A helical minibinder against a transcriptional regulator

The target is a transcriptional regulator, or possibly one domain of it: MAQTKPLTKAEEEIMQALWQQGKAFIKDIVDTMPEPKPHYNTVSTIIKILCDKGFVGFETFGKANRYYPLVEKEAYTKKTMNQFVKKYFGGSFANMLSFFAQEKDISIQELENVLKEMRSANDKKAKK

The starting design is a 68-residue minibinder: SVAEQLRLTRRFHRLVDRGYEQKIARVEREARERGGDPALRQEVADLREMHDQLGRIFNLIEDLIAAQ

The predicted pose of the binder on its target:
């Protein structure tokens, strides 16, 4: 069974613009993109792909469409993280951490320290 | 706090980034030493794709924390 592919980098950039603006015409999307800005037609083509994938909806104003996200940023982020861990590490976050510890690519001590600090920050939030 | 959550998340992101960079560098060196071995070149390409995907995921997570 094929997994749903993640969005391409270009598709994600357009989604970022839409999540930031809420609703936007293609010109507005192009204006928010980093230099060198893509051509209008490039964004139009990618937007159509995003519409076909169910990520983007639109409403028509005369001769132009105003686009908006159908998939919330938080939902996309959770799904993408789960798919990444599933694809590369069998669904195990622990396997991902072990992957880096095996060759000493990261220090297990540094990793433990960061996780300990994160736990302490959560405990402070929970107190009172 | 949101600021502390963001700082710690960015620190974790950097640690994982360093791990990917070191692993990629090691496999690239081995590939060069073996005359550009196709299997090792493919492994480098796979590692770069994983690194790019995870970097984009961390960026999304950091944006969500910052928006709180």

The binder lays two helices across the target. Helix 1 runs along the target's Phe99 to Met118 stretch, a mixture of hydrophobic side chains and acids such as Asp105, Glu110 and Glu117. Helix 2 follows the target helix running from Lys73 through Met81 and Phe84 to Tyr88, and also reaches target Glu12. Nothing here has been tested at the bench; the structures and all changes in binding are computed. Every substitution is in the binder, and each variant is built on and compared with the best design so far, the template.

1. With Ile57→Phe, the variant is predicted to bind more weakly than the template. Ile57, on helix 2, sits against target Thr80, Met81 and Phe84. The variant cannot be placed reliably on the target, so its contacts are unknown, but a rigid ring may be too bulky for this spot.

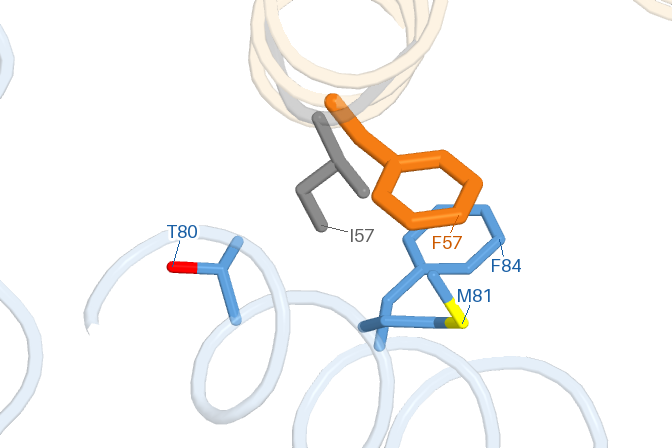
Ile57→Phe beside target Thr80, Met81 and Phe84, with the old side chain in gray, the new one in orange and target residues in blue. In every panel, a dashed line is a polar contact in that particular model; the text goes by what most predictions agree on, which may be fewer bonds.

2. Lys23→Arg + Leu64→Arg underperforms the template in the prediction. Lys23, on helix 1, lies against target Phe99 and pairs with Asp105, while Leu64, on helix 2, rests on target Lys73, Glu74 and Thr77. No dependable pose emerges. The first change keeps a charge and the second puts one in place of a hydrophobic contact, but their effects cannot be separated.

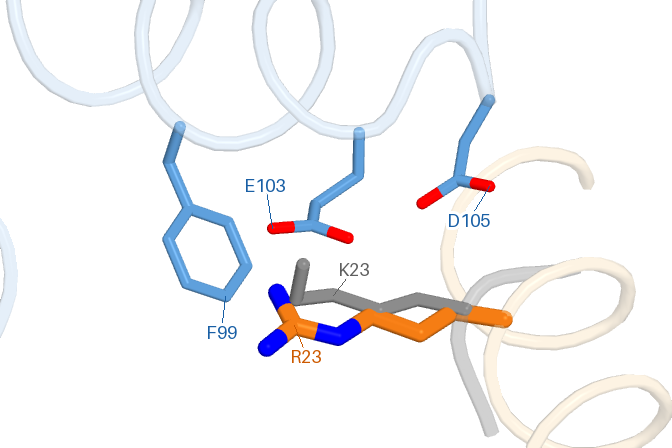
Lys23→Arg with target Phe99, Glu103 and Asp105.

3. The Leu8→Tyr + Met50→Tyr variant probably binds worse, according to the model. Leu8 touches target Glu117 and Met118, and Met50 nestles against target Tyr88 and Phe89. The variant's placement is uncertain. Either aliphatic side chain may occupy a space that a large polar ring cannot.

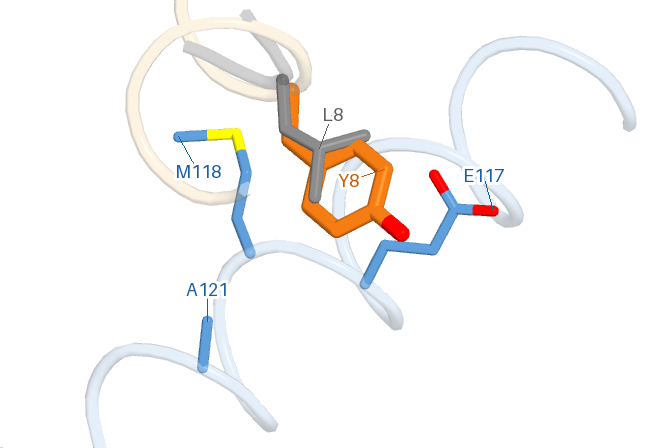
Leu8→Tyr with target Glu117, Met118 and Ala121.

4. The binder with Gln53→Phe is expected to bind less avidly than the template. Gln53, on helix 2, leans on target Phe84 and hydrogen-bonds to Tyr88. Phenylalanine cannot make that bond and adds bulk, either of which might matter, though the pose is too uncertain to tell.

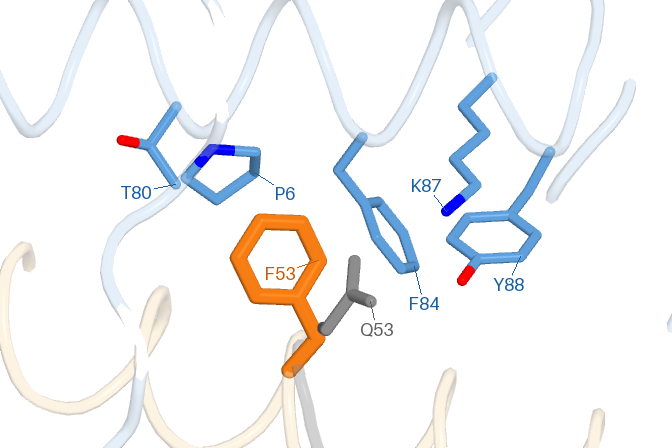
Gln53→Phe with target Phe84, Lys87 and Tyr88 among its neighbors.

5. Set against the template, Gly19→Arg gives weaker predicted binding. Gly19, on helix 1, only grazes target Phe100, Asp105 and Ile106. An arginine could in principle reach the aspartate, but the model settles on no clear arrangement. Perhaps the helix passes too close here for a long side chain.

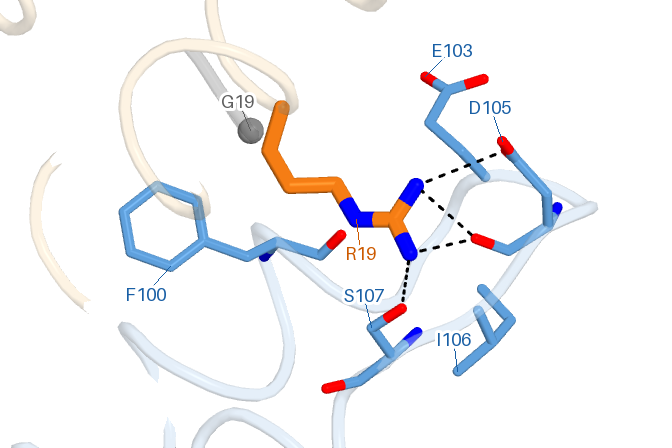
Gly19→Arg with the target's Phe100, Glu103, Asp105, Ile106 and Ser107.

6. Leu54→Phe outperforms the template in the calculation. Leu54, on helix 2, touches target Met81 and Phe84. The new ring keeps Phe84, while binder Phe58 picks up Met81 and binder Gln53 settles against target Tyr88. Aromatic packing and a small adjustment of the neighbors plausibly account for the gain. This variant becomes the template.

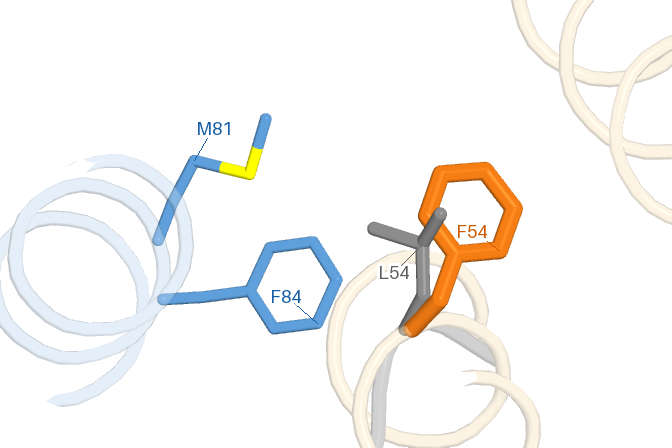
Leu54→Phe with target Met81 and Phe84.

7. The Leu60→Tyr variant is likely, by prediction, to bind worse. Leu60, on helix 2, lies against target Lys73, Tyr76 and Thr77. Tyrosine keeps these partners and also reaches target Glu12, with a hydrogen bond. The contacts do not explain the loss, and they show that an added bond need not improve a design.

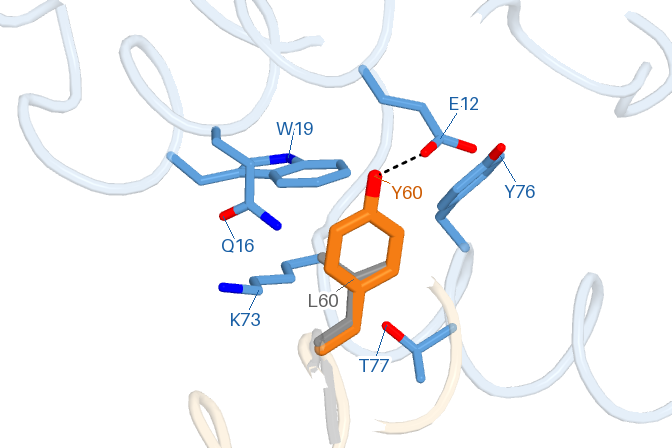
Leu60→Tyr with target residues including Glu12, Lys73, Tyr76 and Thr77.

8. With Arg56→Trp, the model expects a less avid binder. Arg56, on helix 2, lies along target Lys9 and forms a salt bridge with target Glu12. Tryptophan hydrogen-bonds to that glutamate and touches target Gln16, but has no charge to offer. Elsewhere, binder Glu49 pairs with target Lys87, and binder Phe12 leaves target Phe93. Losing the ion pair at position 56 is a likely cost.

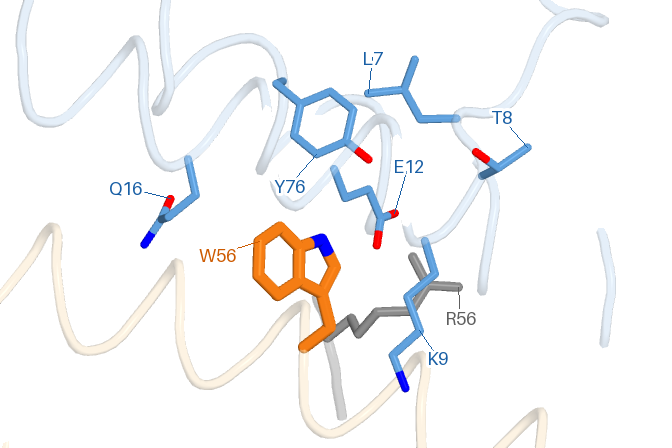
Arg56→Trp with target residues including Lys9, Glu12, Gln16 and Tyr76.

9. For Arg26→Asn, predicted binding is far weaker than the template's. Arg26, on helix 1, reaches an acidic target loop, touching Glu103 and forming a salt bridge with Asp105. Asparagine is short and neutral, and the variant has no trustworthy pose. That suggests a long, positive side chain helps anchor this end of the helix.

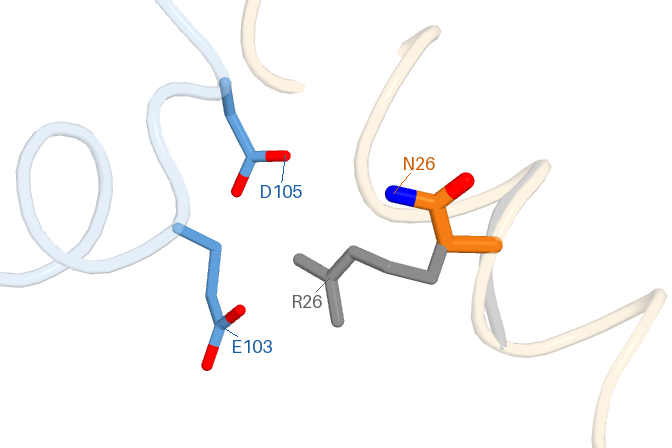
Arg26→Asn with target Glu103 and Asp105, the variant laid onto the template's pose.

10. Phe58→Leu comes out ahead of the template in predicted binding. Phe58, on helix 2, touches target Met81, whereas leucine makes no lasting target contact. Binder Phe54 now reaches target Met81 and Met96, and binder Tyr20 meets target Phe99, although binder Gln53 loses target Tyr88 and binder Phe12 loses target Met118. The smaller neighbor seems to let Phe54 seat more fully. Leu58 is carried forward.

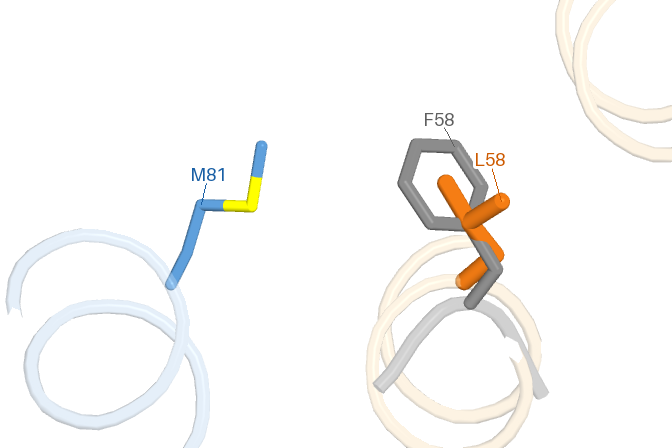
Phe58→Leu with target Met81.

11. The Thr9→Phe + Gln53→Glu variant probably binds about equally, going by the model. Thr9, on helix 1, only brushes target Met118, and phenylalanine makes firm contact with it. Glu53 keeps target Phe84, adds contact and a hydrogen bond with Tyr88, and forms a salt bridge with Lys87. These additions bring no net gain, for reasons the contacts do not reveal, and the template stays.

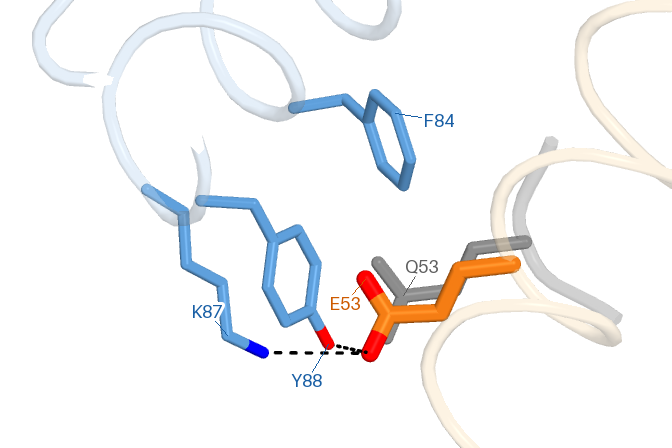
Gln53→Glu with target Phe84, Lys87 and Tyr88.

12. The binder with Phe12→Tyr + Leu64→Ile is predicted to bind far less avidly. Phe12, on helix 1, sits among target Leu111, Val114 and Leu115. Tyrosine keeps Val114 but shifts toward Met96, Leu97 and Met118, and among other rearrangements binder Arg26 loses a salt bridge to target Glu103. Ile64 keeps the leucine's partners. A hydroxyl in a hydrophobic pocket is the likelier culprit, but neither substitution is tested alone.

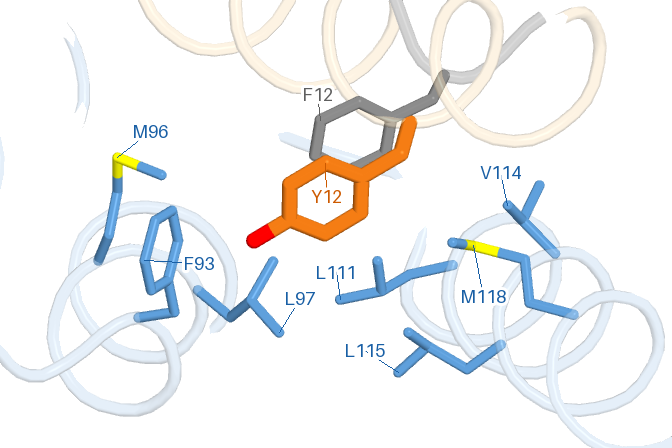
Phe12→Tyr with target residues including Met96, Leu97, Leu111, Val114, Leu115 and Met118.

13. With Thr9→Phe + Tyr20→Phe, the variant is predicted to bind more tightly than the template. Phe9 again turns a glancing touch on target Met118 into real packing. Phe20, on helix 1, keeps the tyrosine's partners, target Phe99 and Phe100, and shedding the hydroxyl may suit that nonpolar setting. Binder Arg11 also comes against target Glu110, and binder Gln53 regains its hydrogen bond to target Tyr88. The credit belongs to the pair, and both enter the template.

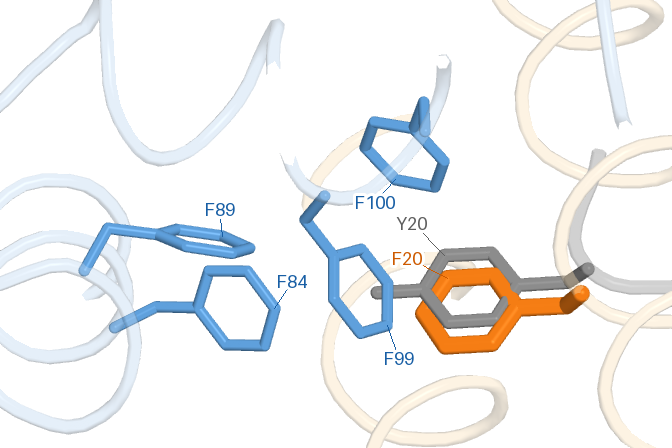
Tyr20→Phe with target Phe84, Phe89, Phe99 and Phe100.

14. Phe54→Met + Asp63→Tyr falls far below the template in predicted binding. Phe54 by now touches target Met81, Phe84, Met96 and Phe100, of which methionine keeps only Phe84 and Met96. Asp63, on helix 2, gives up its salt bridge with target Lys73, and the tyrosine lies against target Gln16 instead. Thinner hydrophobic packing and the lost ion pair could each contribute.

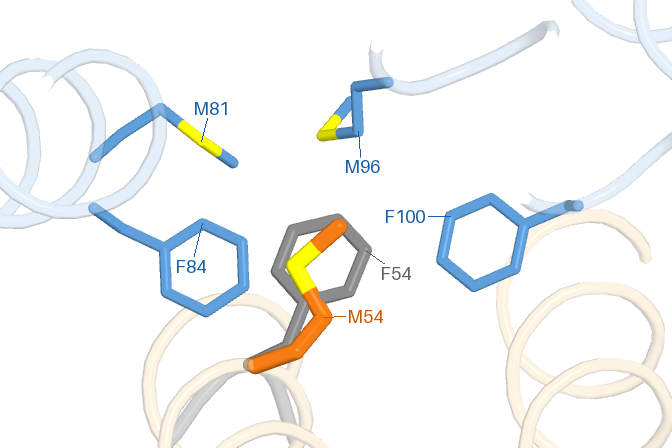
Phe54→Met with target Met81, Phe84, Met96 and Phe100.

15. The Arg11→Lys variant probably binds about as well as the template, in the model. Both side chains form a salt bridge from helix 1 to target Glu110, and lysine also touches Val114, while binder Leu47 meets target Phe99. Either positive residue appears to serve, and Arg11 stays.

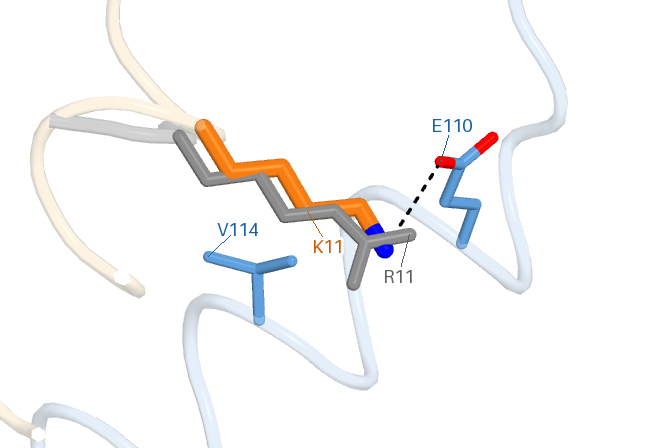
Arg11→Lys with target Glu110 and Val114.

16. The binder with Gln22→Ala + Lys23→Glu is expected to bind about as avidly as the template. Gln22 touches target Asp105, and Lys23 lies on target Phe99 and hydrogen-bonds to its backbone. Neither replacement keeps a stable contact, and the pose shifts. Binder Gln5 meets target Val114 and binder Leu8 meets target Ile106 and Glu110, while binder Phe9 and Arg11 lose target Met118 and Glu110, respectively. The tie may reflect a different fit, so it need not mean these positions are unimportant. The template is unchanged.

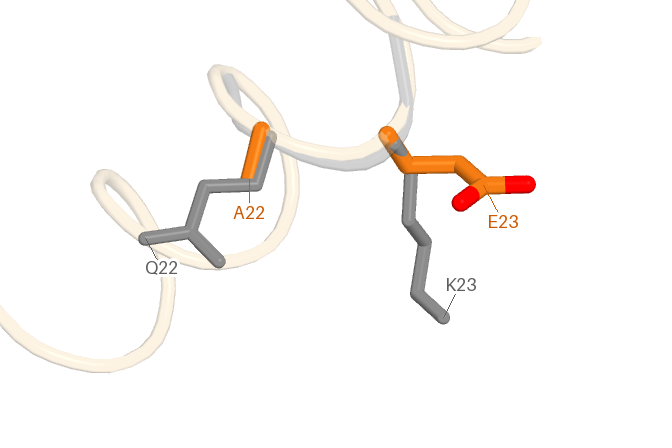
Gln22→Ala + Lys23→Glu, with the template laid onto the variant's pose and no target residue near enough to draw.

17. Against the template, Ile57→Val gives weaker predicted binding. Valine keeps target Thr80 and Met81 but no longer reaches Phe84. Binder Arg11 and Arg56 lose packing against target Glu110 and Glu12, respectively, despite some new contacts along helix 1. Since phenylalanine also fared worse here, isoleucine seems to be about the size this position needs.

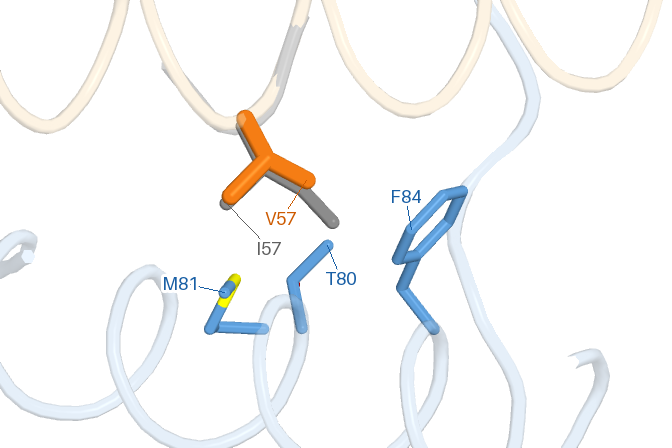
Ile57→Val with target Thr80, Met81 and Phe84.

The best design overall is variant 13, which carries Thr9→Phe + Tyr20→Phe + Leu54→Phe + Phe58→Leu. Its interface is confidently modelled, and it is predicted to bind far better than the starting design.

Its sequence is: SVAEQLRLFRRFHRLVDRGFEQKIARVEREARERGGDPALRQEVADLREMHDQFGRILNLIEDLIAAQ

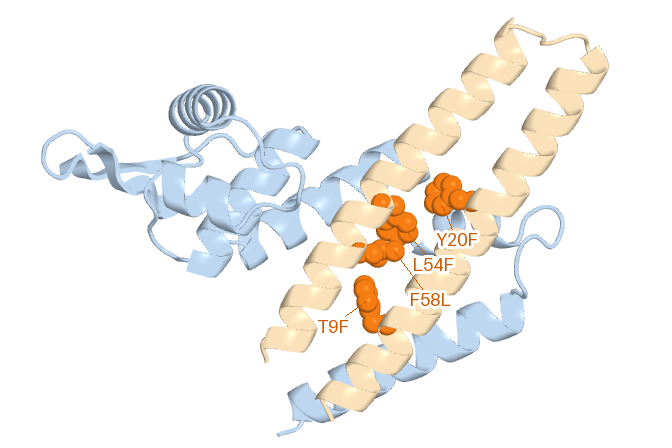
The final complex, with the target in pale blue, the binder in pale orange and the side chains that differ from the start as orange spheres.

The predictions favor a closely fitted hydrophobic center. On helix 2, that means phenylalanine at binder position 54 against target Met81, Phe84, Met96 and Phe100, with the smaller leucine at binder 58 and isoleucine at binder 57, flanked by binder Met50 and Leu60. On helix 1, it means phenylalanine at binder 12 among target Leu111, Val114 and Leu115, together with the pair of phenylalanines at binder 9 and 20, which meet target Met118 and the Phe99–Phe100 patch.

Around that center, they favor complementary polar side chains: binder Arg26 at the target's Glu103–Asp105 loop, binder Arg56 at target Glu12, either arginine or lysine at binder 11 for target Glu110, and binder Gln53 near target Tyr88. Binder Asp63 is worth keeping opposite target Lys73, though the evidence comes from a double substitution. The predictions argue against removing the charge at binder 26 or 56, placing arginine at 19, putting rings at 53, 57 or 60, and shortening 57. Less certainly, they also disfavor a hydroxyl on the ring at binder 12.